The target was a DUF433 domain-containing protein from the Terrabacteria group, possibly a single domain of it.

Target sequence: MEFTGLRKSDDRAFPEITYVRGASGELVPVLRGTRLRVQTVVIAAHKWGFSPNQIATEYDLSEAQVNDVFAFYAAHSQEIDASIAAERIIEAANL

Starting nanobody, numbered sequentially along the chain: QVQLQESGGGLVQAGGSLRLSCAASGNISDIDIMGWYRQAPGKEREFVAAILIKGFTSYADSVKGRFTISRDNAKNTVYLQMNSLKPEDTAVYYCASSDQDYWGQGTQVTVSS

A model of the two together, with the target as the first chain:
């Protein structure tokens, strides 16, 4: 997989994931047809310990959609982890 | 912006019970996950329990069966019922939401042997 570093575009291997502009203007990956960010699902599972079934029911998704998000995360973990970390730094600076 | 206020900590004998509360205020329309972390002296902060708006729960293995998290969405308040308390449960307990780090002073829980 080639990294193009400066440009975000859909990964054709993950047709259910697309990029939209977030509140700060940066492109963030979301589940297509929703405004649910990939990182929201990742945080719910990894930080808070919720199962894929619980996440699916909470956000009105199929388990297949949740699995698509986790598959995307496995391929894009550095990007998503960096986005999560960047938001924590911004929150701390607002003190 | 969400404000979280913990209460309900205290000193209790081993085997006893306490109920912690966390009231949320401010721009609460975006809160989907609320929960509890704790930090004992000299240790890193650890996850305790969390609850989703629809009532699904998650617990650390160390507290399963003893602690129960619940939520009153009308009051925007989350509760942690802590039963069968052990000295190992001694910590400062912090309330947290999905998009925020830990706030405030927390509430001290001390379990004497």
């Amino acid at each position: 997989m080639e990294f193009t570093g400066l440009r975000k575009s859909d990964d054709r291997a993950f047709p259910e994931i697309t990029y939209v502009r977030g509140a700060s203007g940066e492109l963030v990956p979301v589940l297509r047809g929703t405004r649910l960010r990939v990182q929201t699902v990742v945080i719910a599972a990894h930080k808070w310990g919720f199962s894929p079934n619980q996440i699916a029911t909470e956000y009105d998704l199929s388990e297949a959609q949740v699995n698509d998000v986790f598959a995307f995360y496995a391929a894009h973990s550095q990007e998503i982890d960096a986005s999560i970390a960047a938001e924590r730094i911004i929150e701390a600076a607002n003190l | 912006q969400v404000q979280l206020q913990e209460s309900g900590g205290g000193l209790v004998q081993a085997g006893g019970s306490l109920r912690l509360s966390c009231a949320a205020s401010g721009n609460i329309s975006d809160i989907d996950i609320m929960g509890w972390y704790r930090q004992a002296p000299g240790k890193e902060r650890e996850f305790v329990a969390a609850i989703l708006i629809k009532g699904f729960t998650s617990y650390a293995d160390s507290v399963k069966g003893r602690f129960t998290i619940s939520r009153d969405n009308a009051k925007n308040t989350v509760y942690l019922q802590m039963n069968s308390l052990k000295p190992e449960d001694t910590a400062v307990y912090y309330c947290a939401s999905s998009d925020q780090d830990y706030w405030g002073q927390g509430t001290q829980v001390t379990v004497s042997s």

The structures and effects described here come from computer modelling and are predictions that have not been checked by experiment.

## Round 1: position 52 in CDR2

Changing the nanobody's leucine 52 to histidine was expected to hurt. The leucine had rested against the target's Phe50 and Glu58. Histidine added a hydrogen bond to Glu58 but gave up Phe50, and the binder's Ile33 and Ala50 also lost some packing. The new bond apparently did not make up for the lost nonpolar contact.

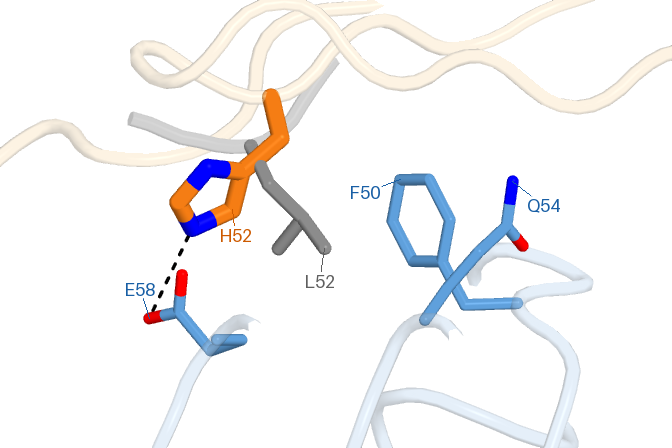
Leucine 52 to histidine near the target's Phe50, Gln54 and Glu58, with the old side chain in gray, the new one in orange and target residues in blue. The close-ups each come from a single predicted structure, whose polar contacts are dashed; the text counts only contacts that most of the models share.

## Round 2: position 52 in CDR2

Replacing leucine 52 with threonine was expected to help. Threonine hydrogen-bonded to the target's Glu58 while still packing against both that residue and Phe50, and the binder's Phe56 now reached the target's Phe50 too. A small side chain carrying both a hydroxyl and a methyl group seemed to suit this half-polar, half-oily spot. Thr52 became part of the parent sequence.

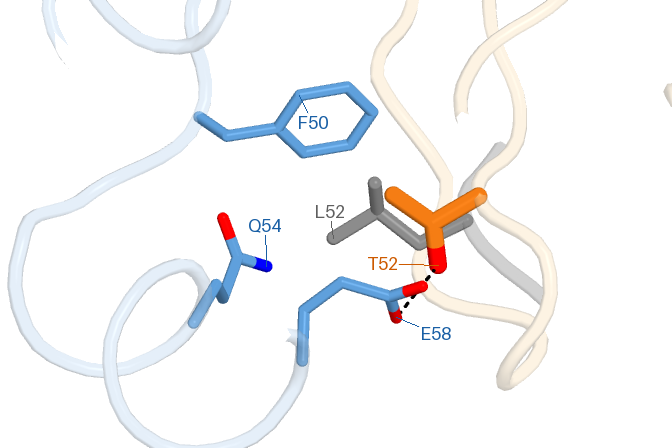
Leucine 52 to threonine, with the target's Phe50, Gln54 and Glu58.

## Round 3: position 101 in CDR3

Lengthening aspartate 101 to glutamate was expected to make little difference. The aspartate had formed a salt bridge with the target's Arg88, whereas the glutamate only grazed it. Meanwhile, the binder's Asp99 picked up a salt bridge to the target's Arg37, which may have offset the loss. The parent sequence kept Asp101.

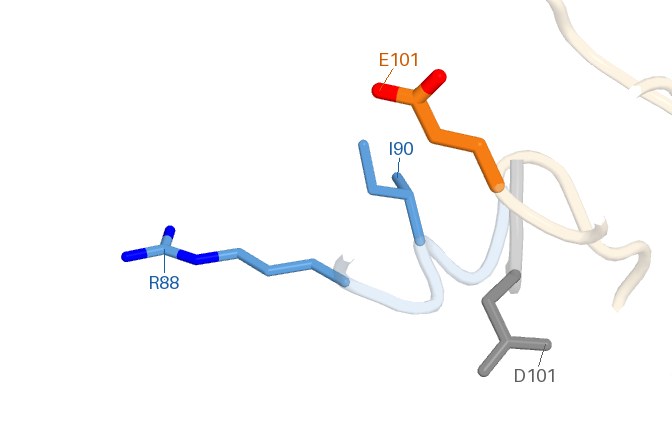
Aspartate 101 to glutamate near the target's Arg88 and Ile90, with the old binder laid onto the new pose.

## Round 4: position 35 in CDR1

The model expected glycine 35 to methionine to hurt. Glycine had hardly touched the target's Trp48, while methionine packed against both Trp48 and Ile90. However, the binder shifted, and its Tyr37 traded its packing on Trp48 and its hydrogen bond to the target's Lys47 backbone for a hydrogen bond to Trp48. The methionine probably took up room that the tryptophan needed, and glycine stayed.

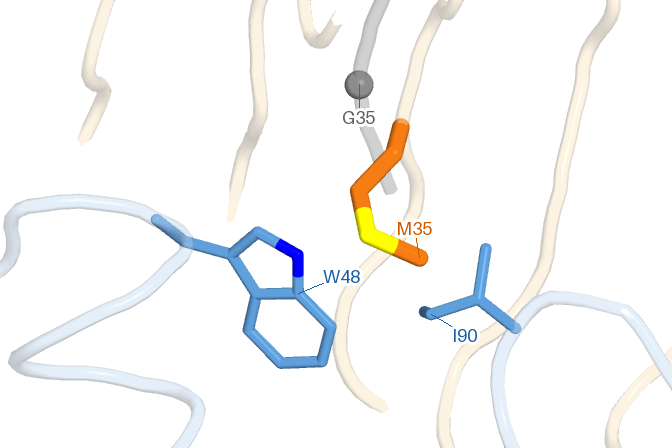
Glycine 35 to methionine, with the target's Trp48 and Ile90.

## Round 5: position 57 in CDR2

Swapping threonine 57 for tryptophan was expected to hurt. Threonine had only brushed the target's Phe50 and Gln54. The variant made a hydrogen bond to Gln54 through its own backbone, but the large ring found nothing to pack against. The contacts did not explain the setback, and the replacement was dropped.

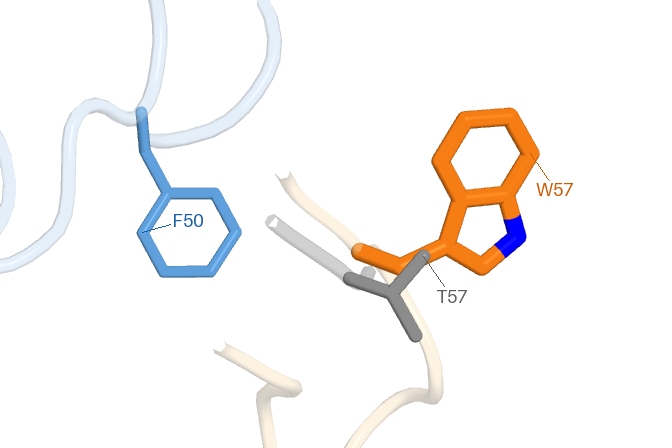
Threonine 57 to tryptophan beside the target's Phe50.

## Round 6: position 33 in CDR1

Trimming isoleucine 33 to alanine was expected to hurt the design. Isoleucine had sat against a nonpolar patch formed by the target's Ala44, Trp48 and Phe50. Alanine kept only a faint contact with Trp48, and the binder moved on the target. A methyl group was probably too small to cover the patch, and Ile33 remained.

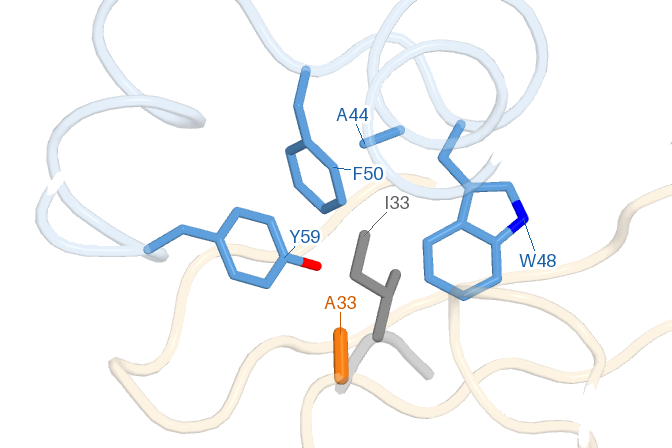
Isoleucine 33 to alanine, with the target's Ala44, Trp48, Phe50 and Tyr59.

## Round 7: position 52 in CDR2

Changing threonine 52 to lysine was expected to hurt badly. Lysine still packed on the target's Phe50 and Glu58, and it replaced the hydrogen bond to Glu58 with a salt bridge. But the binder's Ile53 lost its backbone hydrogen bond to that same glutamate, and its Ile33 lost the target's Ala44. Fitting in the long side chain may have cost more than the charge pair returned, so threonine stayed.

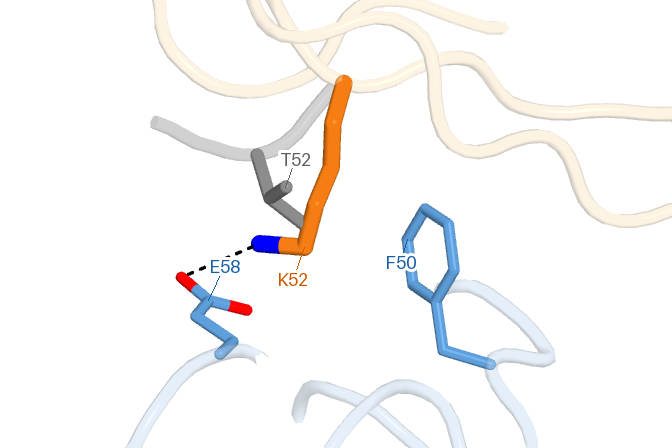
Threonine 52 to lysine, with the target's Phe50 and Glu58.

## Round 8: position 33 in CDR1

Isoleucine 33 to lysine was expected to hurt a great deal. The model could no longer place the binder with confidence, so there were no reliable new contacts to examine. A likely cause was the cost of burying a charge where isoleucine had met the target's nonpolar Ala44, Trp48 and Phe50. The replacement was discarded.

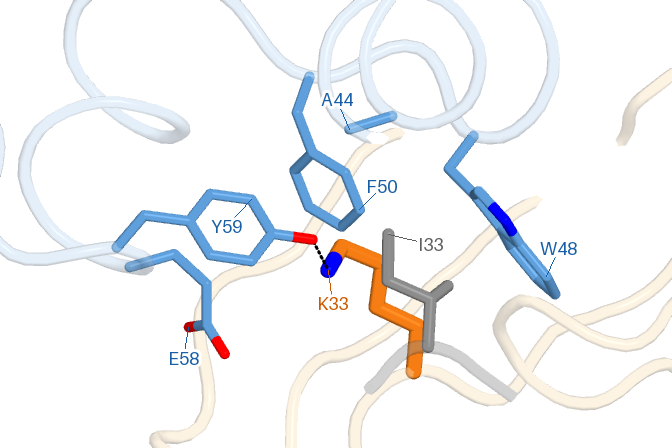
Isoleucine 33 to lysine, with the target's Ala44, Trp48, Phe50, Glu58 and Tyr59.

## Round 9: position 58 in CDR2

Reducing serine 58 to glycine was expected to hurt. Serine had hydrogen-bonded to the backbone of the target's Trp48 and packed against Phe50. Glycine lost the bond and made only slight contact with the ring. Small as it was, the serine side chain appeared to be a useful anchor, and it was retained.

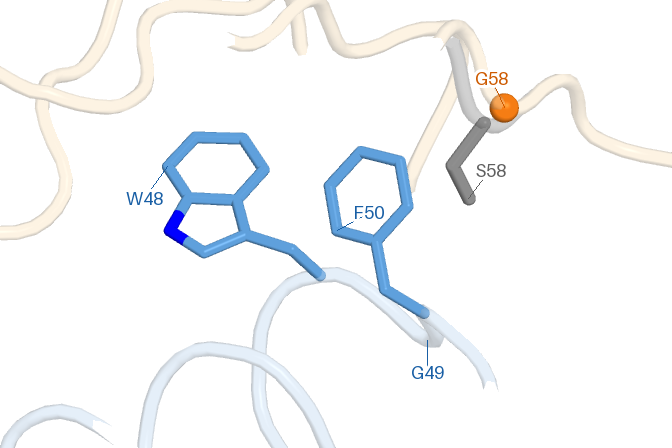
Serine 58 to glycine, with the target's Trp48, Gly49 and Phe50.

## Round 10: position 102 in CDR3

Changing tyrosine 102 to proline was expected neither to help nor to hurt. Neither residue made steady contact with the target. Nearby, the binder's Asp99 gained packing on the target's Ile43 but also came close to the like-charged Glu87. These indirect changes brought no clear gain, and Tyr102 stayed.

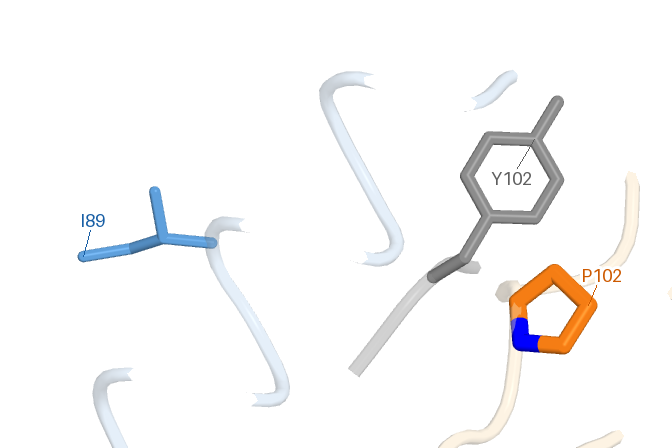
Tyrosine 102 to proline, shown with the target's Ile89.

## Round 11: position 100 in CDR3

Replacing glutamine 100 with leucine was expected to help greatly. The glutamine's contact had been a hydrogen bond from its own backbone to the target's Lys47. Leucine instead packed against the target's Ile43, Lys47 and Trp48, and the binder's Ser98 gained a backbone hydrogen bond to Trp48.

Lysine has a long hydrocarbon stem, so those three target residues could together offer an oily surface. Covering it probably outweighed the polar contacts lost, including the hydrogen bond from the binder's Asp32 to the target's Tyr59. Leu100 joined Thr52 in the parent sequence.

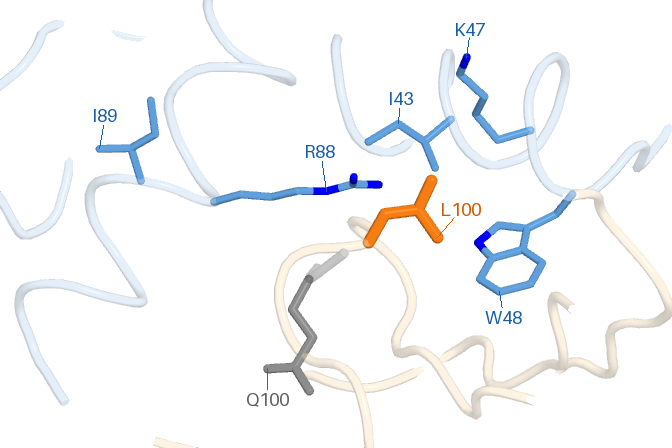
Glutamine 100 to leucine, with the target's Ile43, Lys47, Trp48, Arg88 and Ile89.

## Round 12: position 52 in CDR2

With Leu100 in place, returning threonine 52 to leucine was expected to hurt. Leucine packed on the target's Phe50 and Glu58 but could not hydrogen-bond to the glutamate, and the binder's Phe56 lost touch with the target's Phe50. This mirrored round 2, suggesting that threonine's advantage held with either residue at position 100. Thr52 was kept.

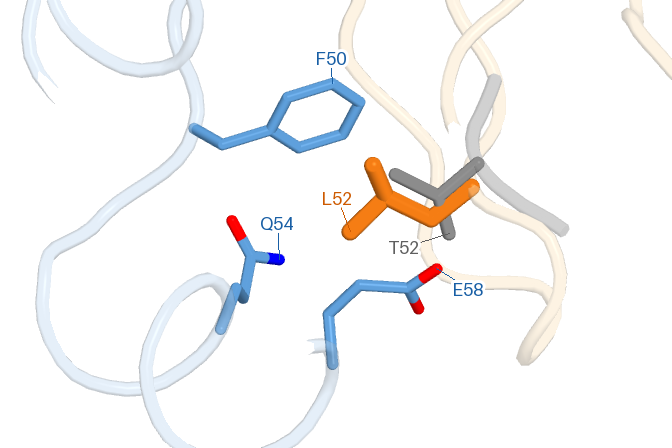
Threonine 52 to leucine, with the target's Phe50, Gln54 and Glu58.

## Round 13: position 33 in CDR1

Little change was expected from isoleucine 33 to phenylalanine. The ring packed on the target's Trp48 and Phe50, though not on Ala44, and the binder's Asp32 regained its hydrogen bond to the target's Tyr59. Set beside alanine and lysine, this suggested that the position needed nonpolar bulk more than one exact shape. The parent sequence kept isoleucine.

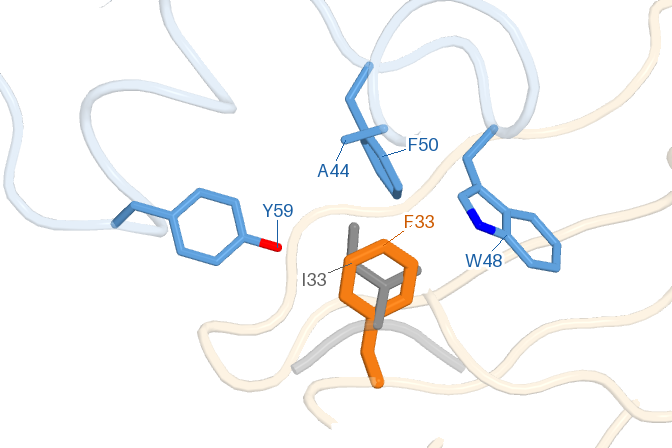
Isoleucine 33 to phenylalanine, with the target's Ala44, Trp48, Phe50 and Tyr59.

## Round 14: position 53 in CDR2

Exchanging isoleucine 53 for glutamine was expected to leave the design about where it was. Both residues hydrogen-bonded to the target's Glu58 through their own backbone, which probably explained why the side chain mattered so little. Ile53 stayed.

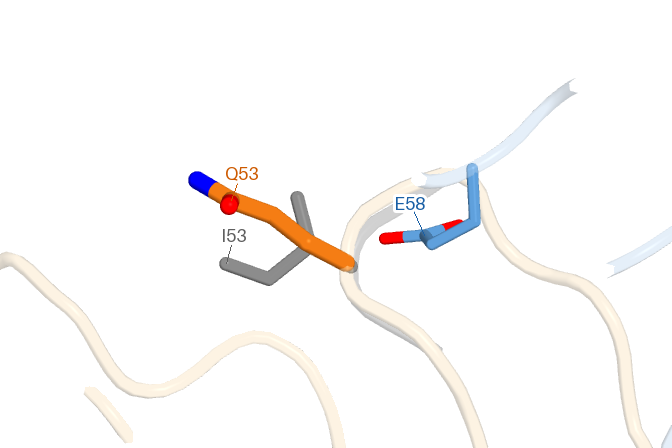
Isoleucine 53 to glutamine beside the target's Glu58.

## Round 15: position 102 in CDR3

Cutting tyrosine 102 to alanine was expected to have no real effect. Tyrosine had no stable target contact to lose, and alanine merely skimmed the target's Glu91. As with proline, the position seemed to lie outside the working interface, and the parent sequence was unchanged.

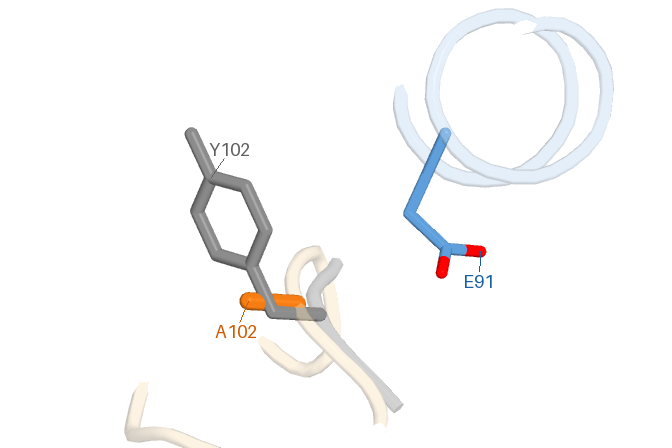
Tyrosine 102 to alanine near the target's Glu91.

## Round 16: position 52 in CDR2

Enlarging threonine 52 to tyrosine was expected to hurt. The ring reached further, packing on the target's Ile55 and Tyr59 as well as Phe50 and Glu58. Yet the hydrogen bond to Glu58 disappeared, as did the one from the backbone of the binder's Ile53. New hydrogen bonds elsewhere apparently did not compensate, and threonine was retained.

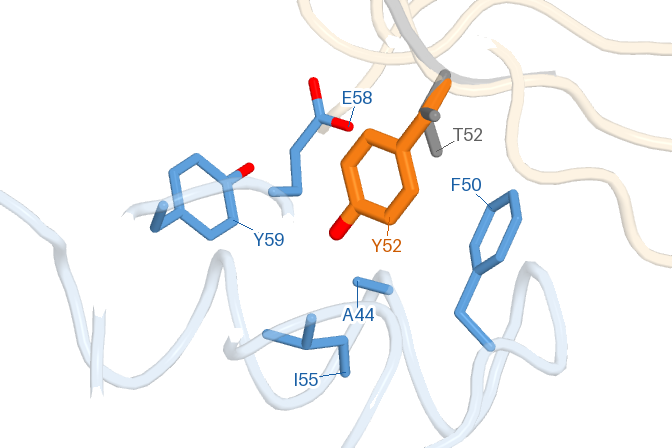
Threonine 52 to tyrosine, with the target's Ala44, Phe50, Ile55, Glu58 and Tyr59.

## What the predictions favored

The best design carried two replacements, leucine 52 to threonine and glutamine 100 to leucine. It was expected to be far better than the starting nanobody, and its interface was modelled with confidence.

Final sequence: QVQLQESGGGLVQAGGSLRLSCAASGNISDIDIMGWYRQAPGKEREFVAAITIKGFTSYADSVKGRFTISRDNAKNTVYLQMNSLKPEDTAVYYCASSDLDYWGQGTQVTVSS

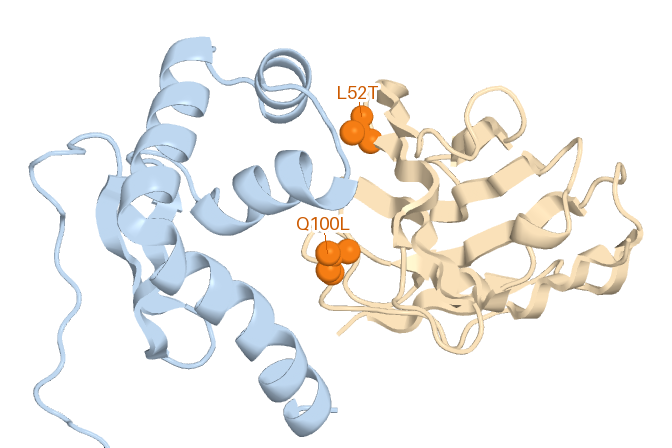
The whole final complex, with the target in pale blue, the binder in pale orange and the side chains that differ from the start as orange spheres.

Above all, the predictions favored nonpolar cover around the target's Trp48 and Phe50. That meant leucine at binder position 100, against the target's Ile43, Lys47 and Trp48, and a sizeable nonpolar residue, isoleucine or phenylalanine, at binder position 33. The binder's Tyr37, Phe47, Ala50, Phe56 and Ala96 completed this packing, though none was varied.

Around that core, the predictions favored small hydroxyl side chains on the binder: Thr52 bonding to the target's Glu58, and Ser58 bonding to the backbone of the target's Trp48. The binder's Lys54 and Asp99 formed salt bridges with the target's Asp60 and Arg37, respectively, but their value went untested. Binder positions 53, 101 and 102 tolerated the replacements tried.

The changes to avoid in the binder were a charged or tiny residue at 33, a larger side chain at 52, methionine at 35, tryptophan at 57 and loss of the side chain at 58. In these models, an added salt bridge or a wider contact tended not to help when it displaced the packing and hydrogen bonds already in place.